Side-chain swaps in a minibinder against TonB

The target is the C-terminal domain of Helicobacter pylori TonB: EFLMKIQTAISSKNRYPKMAQIRGIEGEVLVSFTINADGSVTDIKVVKSNTTDILNHAALEAIKSAAHLFPKPDETVHLKIPIAYSLKED

The starting binder has 72 residues: DELTRAEVLARARVGFREIERSLGVPVAADVDGPDFQLSSAARLSEDRYYVAVRYRDVSDGRDWILLYAVRR

Co-folded model of the target and the binder:
């Protein structure tokens, strides 16, 4: 499914920076980007963040690294995705 | 066992407001309005769904798709 392929691609490339882990930095970053009908991914940016630039950059890198794995849509789509970084999983 | 489309949409509305609250953004969409639509959903686990919601952002008047997880 289209949405699951995007989620899986991002999850496979998303990394929690070690320095952020050591410093206990957590939060959520809302990223937007465009997947064009030709498969290109453009306009990758942070729309809003409740955390620091360490995680903002990590979220941007996750999208950039995953872009080549995204399926081609039937028409250009404009997406926003919240990426969460949390140290507790219990 | 599986949620209906209407039940998933209800979860998506709640989840959208939680994201807005968490990020401190002003009201970006009228989640109860006609421009807030559940585009698709997939079950991730026993208690999680991943949803794609189409909505009209009040700040730019443009249609966006937000992809996020919601709980049962």
């Amino acid at each position: 499914e289209f949405l699951m392929k995007i989620q899986t691609a991002i999850s496979s490339k998303n990394r929690y920076p070690k320095m952020a882990q050591i410093r206990g930095i957590e939060g959520e970053v809302l990223v937007s980007f465009t997947i064009n009908a030709d498969g290109s991914v453009t306009d990758i940016k942070v729309v809003k963040s409740n955390t620091t630039d360490i995680l903002n950059h990590a979220a941007l890198e996750a999208i950039k690294s995953a872009a080549h794995l995204f399926p081609k849509p039937d028409e250009t789509v404009h997406l926003k995705i919240p990426i969460a970084y949390s140290l507790k999983e219990d | 066992d599986e949620l209906t489309r209407a039940e998933v949409l209800a979860r998506a509305r709640v989840g959208f407001r939680e994201i807005e609250r968490s990020l401190g953004v002003p009201v970006a969409a009228d989640v109860d309005g006609p421009d807030f639509q559940l585009s698709s959903a997939a079950r991730l686990s026993e208690d999680r769904y991943y949803v794609a919601v189409r909505y009209r952002d009040v700040s730019d008047g443009r249609d966006w798709i937000l992809l996020y997880a919601v709980r049962r």

All structures and binding outcomes here are computed predictions, and none has been measured in an experiment.

Step 1 makes two swaps in the binder, D to W at position 57 and I to F at position 65. D57 forms a salt bridge with target K80, while I65, on strand 3, rests against target V77 and L79. What is the consequence for binding?

Prediction: Greatly reduced binding, so the starting design remains the baseline. W57 touches target K80 but cannot pair with its charge, and binder Y55 loses its hydrogen bond to that lysine. F65 keeps the backbone hydrogen bonds to target H78 and K80 but trades L79 for L3. Stripping the lysine of polar partners probably hurts, though either swap could contribute.

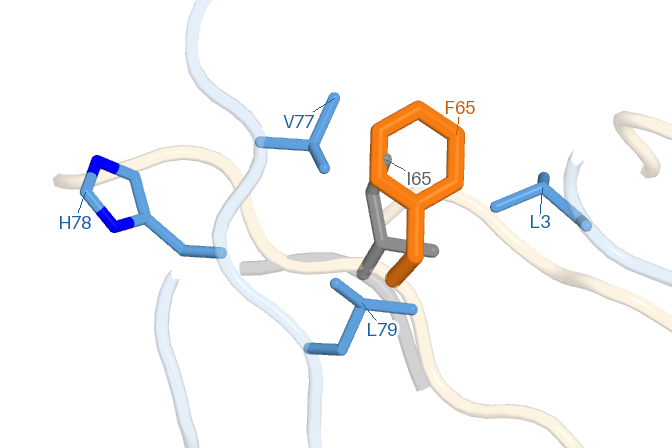
I to F at position 65 near target L3, V77, H78 and L79, with the old side chain gray, the new one orange and target residues blue. Each close-up shows one of several predicted models, with close polar atoms joined by dashes; the discussion ignores those that don't recur across predictions.

Step 2 changes W to F at position 64 and L to F at position 66, both on strand 3. W64 covers target S32, H78, L79 and K80, and L66 also meets K80. Should this pair be avoided?

Prediction: Yes, modelled binding drops. F64 gives up target S32, F66 adds target L30 and P82, and the bond from binder Y55 to target K80 disappears. The new ring at 66 may disturb the arrangement around the lysine.

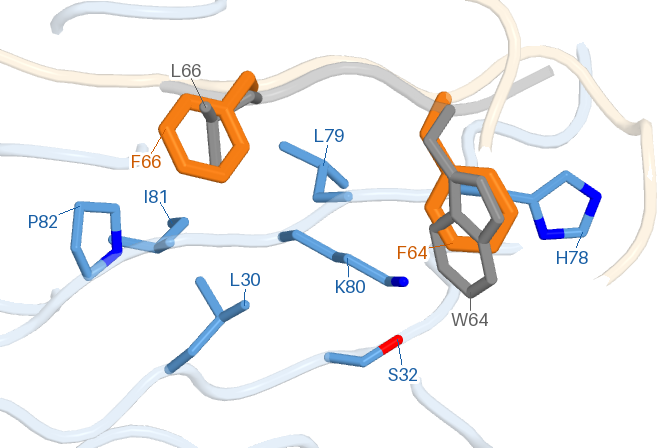
W to F at position 64 and L to F at position 66, with target L30, S32, H78, K80 and P82.

Step 3 changes S to E at position 40, where the strand 1 serine only grazes target L3. True or false: would this boost affinity?

Prediction: False; expected affinity stays level, and the swap is not kept. E40 lies against target L3 and hydrogen-bonds to the backbone of E1 and L3. Binder L67 loses target I81, which may offset the gain.

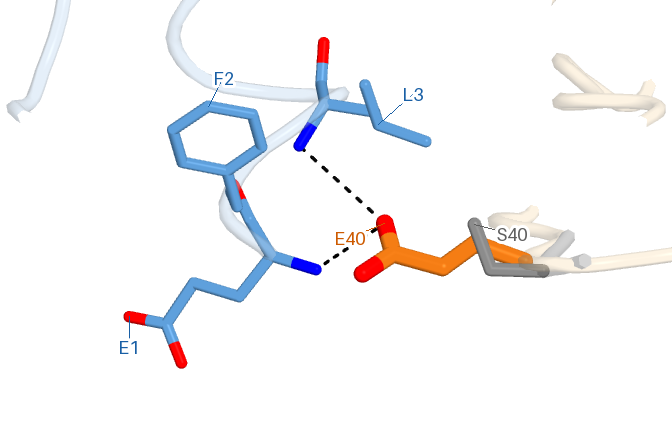
S to E at position 40, beside target E1, F2 and L3.

Step 4 changes A to V at position 42, a strand 1 site touching target M4. What verdict does it earn?

Prediction: Neutral; computed binding is flat and the baseline stands. V42 still touches target M4, so the extra bulk appears to find nothing new to hold.

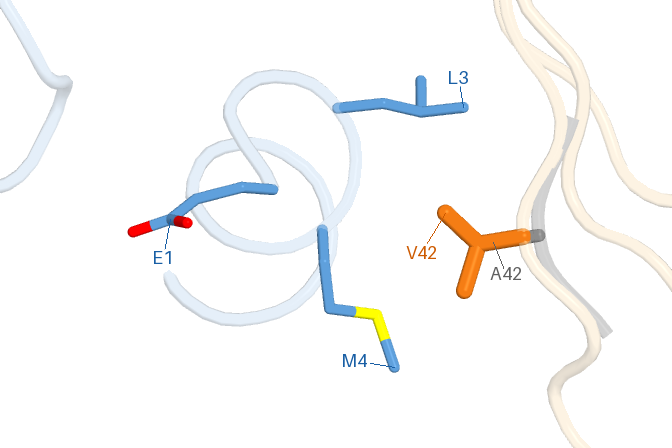
A to V at position 42, near target E1, L3 and M4.

Step 5 combines S to L at position 39 with Y to F at position 50. S39, on strand 1, has no lasting target contact, while Y50, on strand 2, lies against L3, M4 and Q7 of the target's first helix. Does binding improve over the baseline?

Prediction: Yes, binding is expected to improve, and this becomes the baseline. F50 keeps the tyrosine's partners, and both L39 and binder I65 now reach target L3. More hydrophobic surroundings likely suit that leucine, but the credit cannot be divided between the swaps.

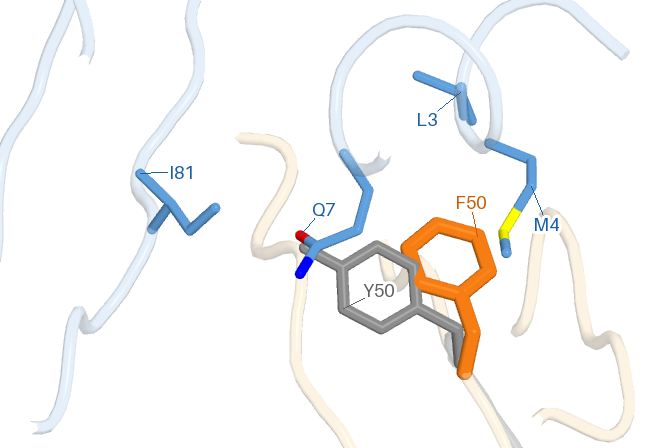
Y to F at position 50, with target L3, M4, Q7 and I81.

Step 6 tries A to V at position 42 on the new baseline, where A42 only brushes target M4. How does binding respond?

Prediction: Slightly reduced binding, so alanine stays. V42 finds no stable partner, while binder L44 loses target M4 and binder L67 loses target I6. The branched side chain may subtly unsettle packing along the target helix.

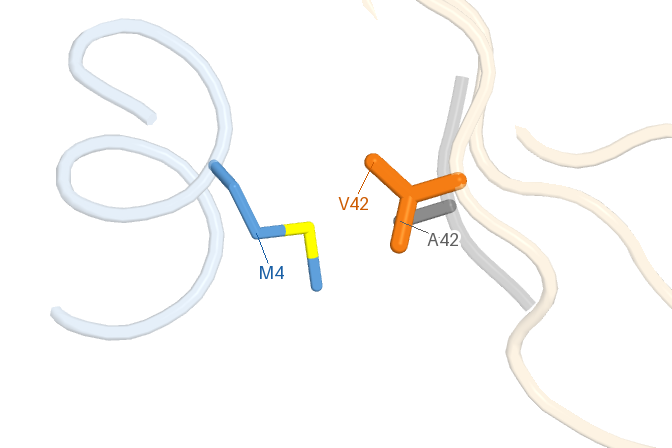
A to V at position 42, with target M4.

Step 7 pairs S to T at position 22 with S to E at position 40. S22, on helix 1, hydrogen-bonds to target E28 and has a backbone hydrogen bond with N50. S40 skims target E1 and L3. Are these swaps best avoided?

Prediction: Not necessarily; together they are neutral, and the baseline is unchanged. T22 loses the serine's bonds, whereas E40 bonds to the target backbone from E1 through M4. A carboxylate suits the free backbone NH groups at the start of a helix, so a gain there may cancel a loss at 22.

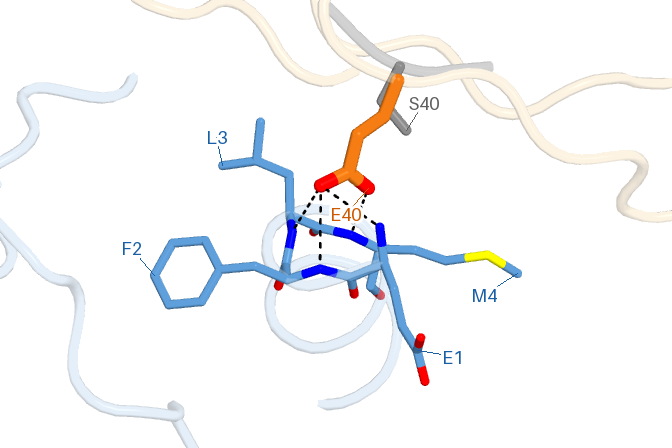
S to E at position 40, alongside target E1 through M4.

Step 8 changes L to T at position 23, F to Y at position 50 and W to F at position 64. L23, on helix 1, nestles among target E28, L30, K48, S49 and N50. F50 meets target L3, M4 and Q7, and W64 spans target S32 and H78 through K80. Is it true that affinity would rise?

Prediction: False; modelled affinity falls sharply. T23 holds only target K48, and neighbouring binder S22 loses its hydrogen bonds. Y50 gains a hydrogen bond to target Q7 but leaves L3, and F64 keeps only target H78 and K80. Threonine may be too short and polar to replace the leucine, although this step isolates no single swap.

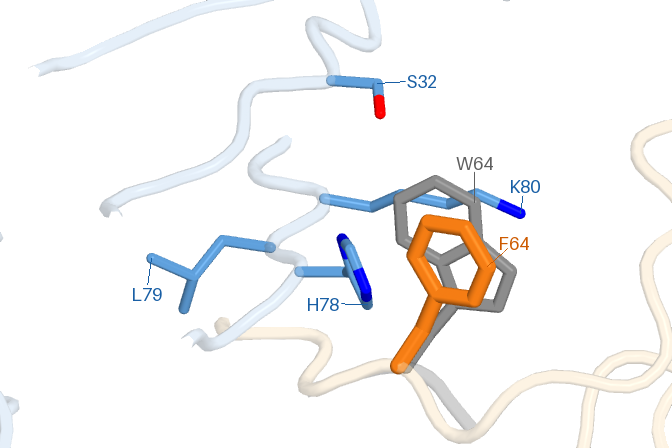
W to F at position 64, with target S32, H78, L79 and K80.

Step 9 makes only the swap of W to F at position 64, replacing the ring that covers target S32, H78, L79 and K80. What is the verdict?

Prediction: Neutral; predicted binding is flat, and tryptophan stays. F64 retains target H78 and K80, which seems sufficient. This points toward positions 23 and 50 in step 8 and, less directly, position 66 in step 2, though swaps can act differently in combination.

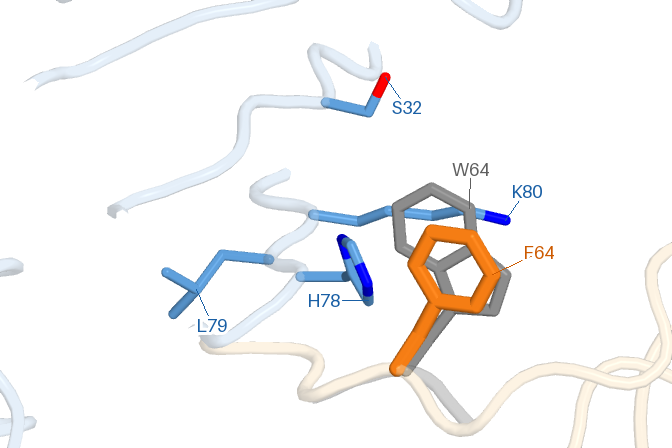
W to F at position 64, beside target S32 and H78 through K80.

Step 10 changes G to Q at position 24 and I to L at position 65. G24, in a loop, scarcely meets target K48, while I65 fits against target L3, V77 and L79. Does this version bind better than the baseline?

Prediction: No, computed binding declines. Q24 adds no firm contact. L65 keeps its backbone bonds but loses target L3, as do binder L39 and F50. Isoleucine's shape and preference for strands may support this cluster, or the loop may need glycine's flexibility.

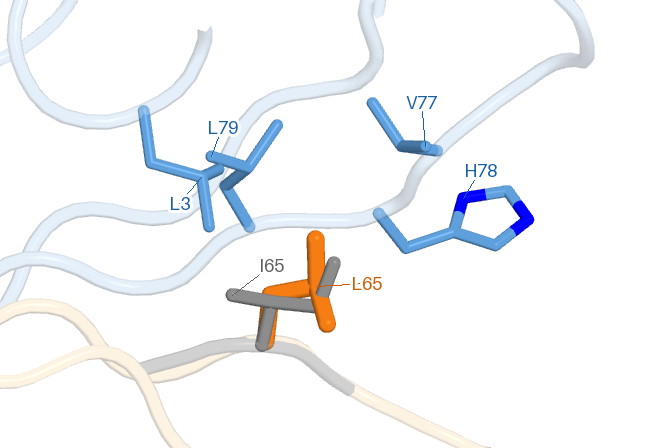
I to L at position 65, near target L3, V77, H78 and L79.

Step 11 introduces L to Y at position 39 and S to Y at position 40. L39 leans on target L3, and S40 lightly touches target E1 and L3. What happens to binding?

Prediction: Essentially unaltered binding, and neither swap is kept. Y39 still meets target L3 and Y40 lies against E1 and M4, but binder A52 and I65 lose target L3. The rings seem to redistribute packing without improving it.

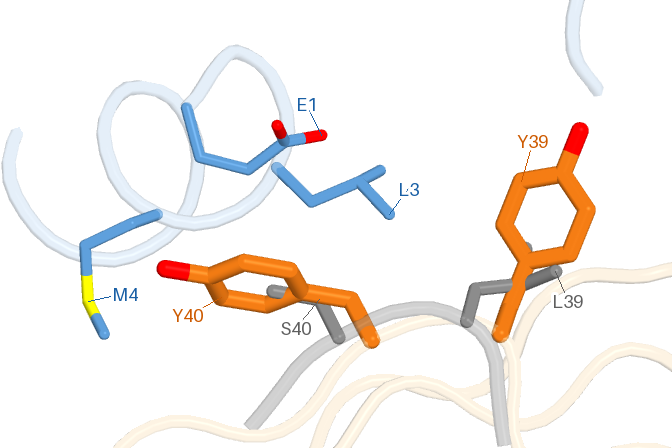
L to Y at position 39 and S to Y at position 40, with target E1, L3 and M4.

Step 12 changes S to T at position 22, L to E at position 23 and S to Y at position 40. S22 bonds to target E28 and N50, L23 fills the target patch of E28, L30 and K48 through N50, and S40 grazes target E1 and L3. Should this combination be avoided?

Prediction: Yes, expected binding drops steeply. T22 forms a backbone bond with target K48 instead, E23 keeps only target L30 and K48, and Y40 again meets target E1 and M4. Both T22 and Y40 appear in neutral variants, so suspicion falls on E23, which brings a negative charge to a site bordered by target E28.

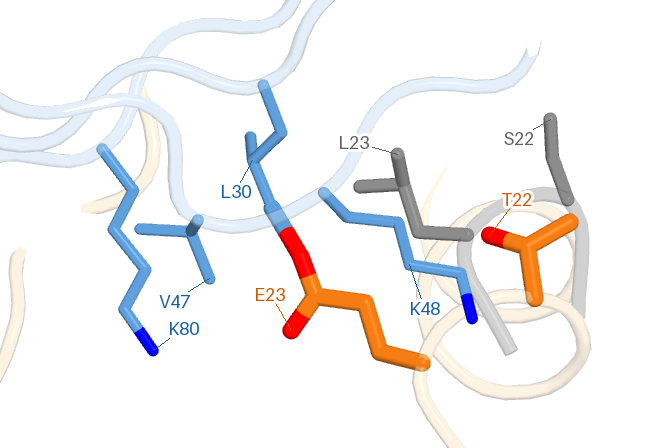
L to E at position 23 and S to T at position 22, with the old binder overlaid on the new pose near target L30, V47, K48 and K80.

Step 13 changes L to M at position 23 and Y to E at position 55. L23 occupies that same target patch, and Y55, on strand 2, hydrogen-bonds to target K80. True or false: would the pair raise affinity?

Prediction: False; predicted affinity goes far down. M23 keeps the leucine's partners and adds target V29, but E55 makes no lasting contact, despite a charge that could complement lysine. Binder S22 loses its bond to target N50, and binder R71 and R72 approach the like-charged target K88. Losing the tyrosine is a plausible cause, but repulsion or the more flexible methionine could also matter.

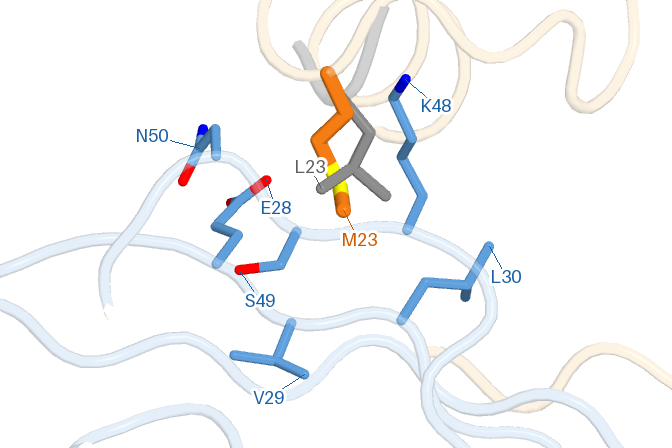
L to M at position 23, among target E28 through L30 and K48 through N50.

Step 14 combines S to E at position 40, A to V at position 42 and D to R at position 63. The old residues make only glancing contacts: S40 with target E1 and L3, A42 with target M4, and D63, on strand 3, with target H78. What verdict does this set earn?

Prediction: Mildly favourable; modelled binding goes up slightly, and all three swaps enter the baseline. E40 rests on target E1 and L3 and bonds to the backbone from E1 through M4. V42 merely brushes target E1, as R63 does target H78. Capping the target helix may help, but E40 brings no net gain in earlier steps, so the credit belongs to the set.

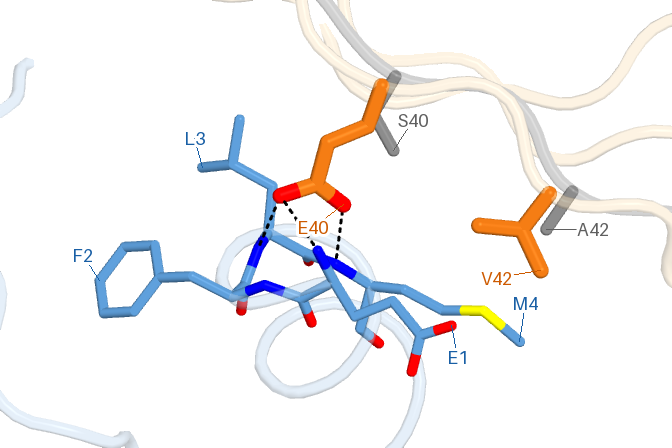
S to E at position 40 and A to V at position 42, beside target E1 through M4.

Step 15 changes V to L at position 27, a loop site with no consistent target contact. Is binding improved relative to the baseline?

Prediction: Yes, computed binding improves, and L27 joins the baseline. It reaches target L30 and K80, and binder G24 gains a backbone hydrogen bond to target K48. The longer side chain probably fills a gap beside the target leucine and the hydrocarbon stem of K80, drawing the loop against the target.

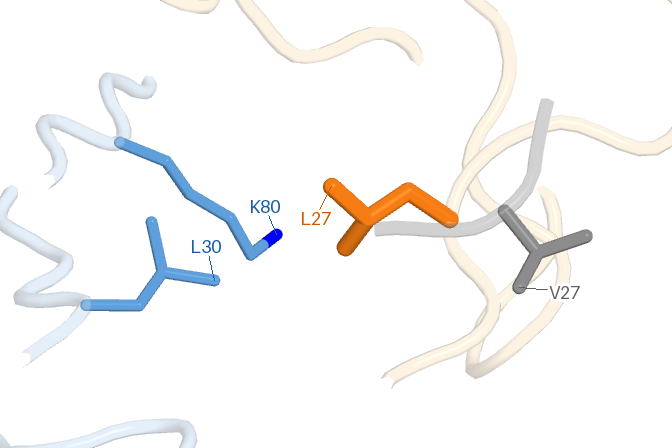
V to L at position 27, with target L30 and K80.

Step 16 changes L to E at position 67. This strand 3 leucine contacts target L3, I6 and L79 and pairs backbone to backbone with K80. What is the effect on binding?

Prediction: About the same binding, so leucine stays. E67 preserves the backbone pairing and touches target L3, L79 and I81. A charge among such hydrophobic neighbours would usually be costly, and the contacts do not explain the tolerance.

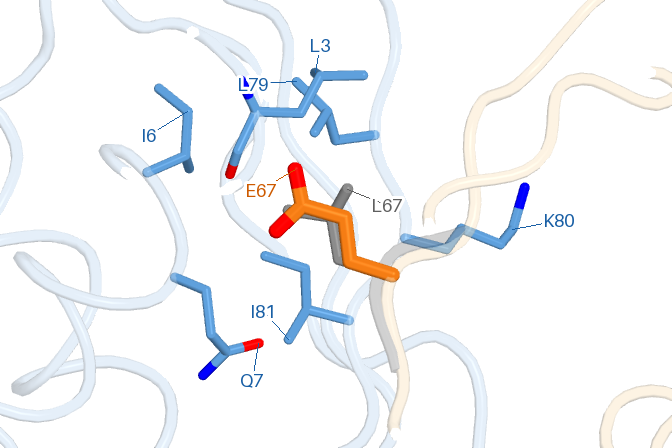
L to E at position 67, near target L3, I6, L79, K80 and I81.

Step 17 changes E to S at position 40, removing a glutamate that touches target E1 and L3 and bonds to the backbone of F2, L3 and M4. Should this reversal be avoided?

Prediction: Not necessarily; it is neutral, and the baseline keeps E40. S40 hydrogen-bonds to target E1, while binder L23 picks up target N50 and binder Y68 picks up target P82. The helix cap appears dispensable.

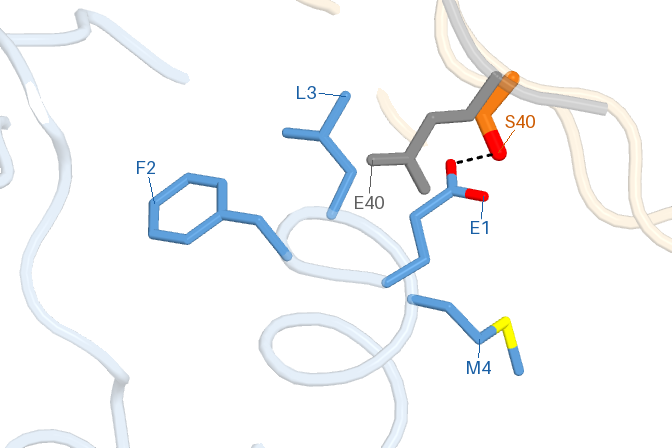
E to S at position 40, alongside target E1 through M4.

The best design comes from step 15. It carries L27, L39, E40, V42, F50 and R63, and is predicted to bind far better than the start: DELTRAEVLARARVGFREIERSLGVPLAADVDGPDFQLLEAVRLSEDRYFVAVRYRDVSDGRRWILLYAVRR

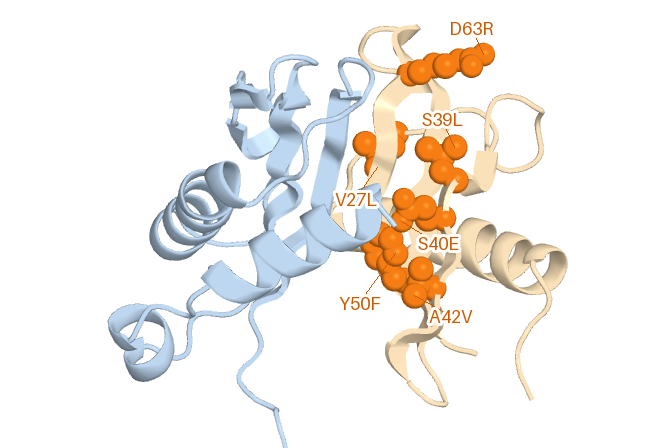
The whole final complex, with the target pale blue, the binder pale orange and side chains that differ from the start as orange spheres.

What does this target want from a binder? The predictions favour a strand paired with the backbone of target H78 and K80 through binder positions 65 and 67, with hydrophobic packing on either side. At the target helix, they favour binder L39 and F50 together, joined around target L3 by binder I65. On the target sheet, they favour leucine at binder position 27, the one swap that improves predicted binding alone, and retaining leucine at 23. They also favour keeping binder Y55 and D57 as hydrogen-bond and salt-bridge partners for target K80.

Other binder sites look more permissive: position 64 accepts tryptophan or phenylalanine, 40 accepts serine or glutamate, and 67 tolerates glutamate, while valine at 42 offers nothing alone. The predictions disfavour variants that put a polar residue at 23, remove the polar partners of target K80, replace binder I65 or enlarge binder L66, although each of these warnings rests on combined swaps. Added contacts often leave predicted binding flat, so the favoured approach is to fill unoccupied hydrophobic space while preserving the existing interface.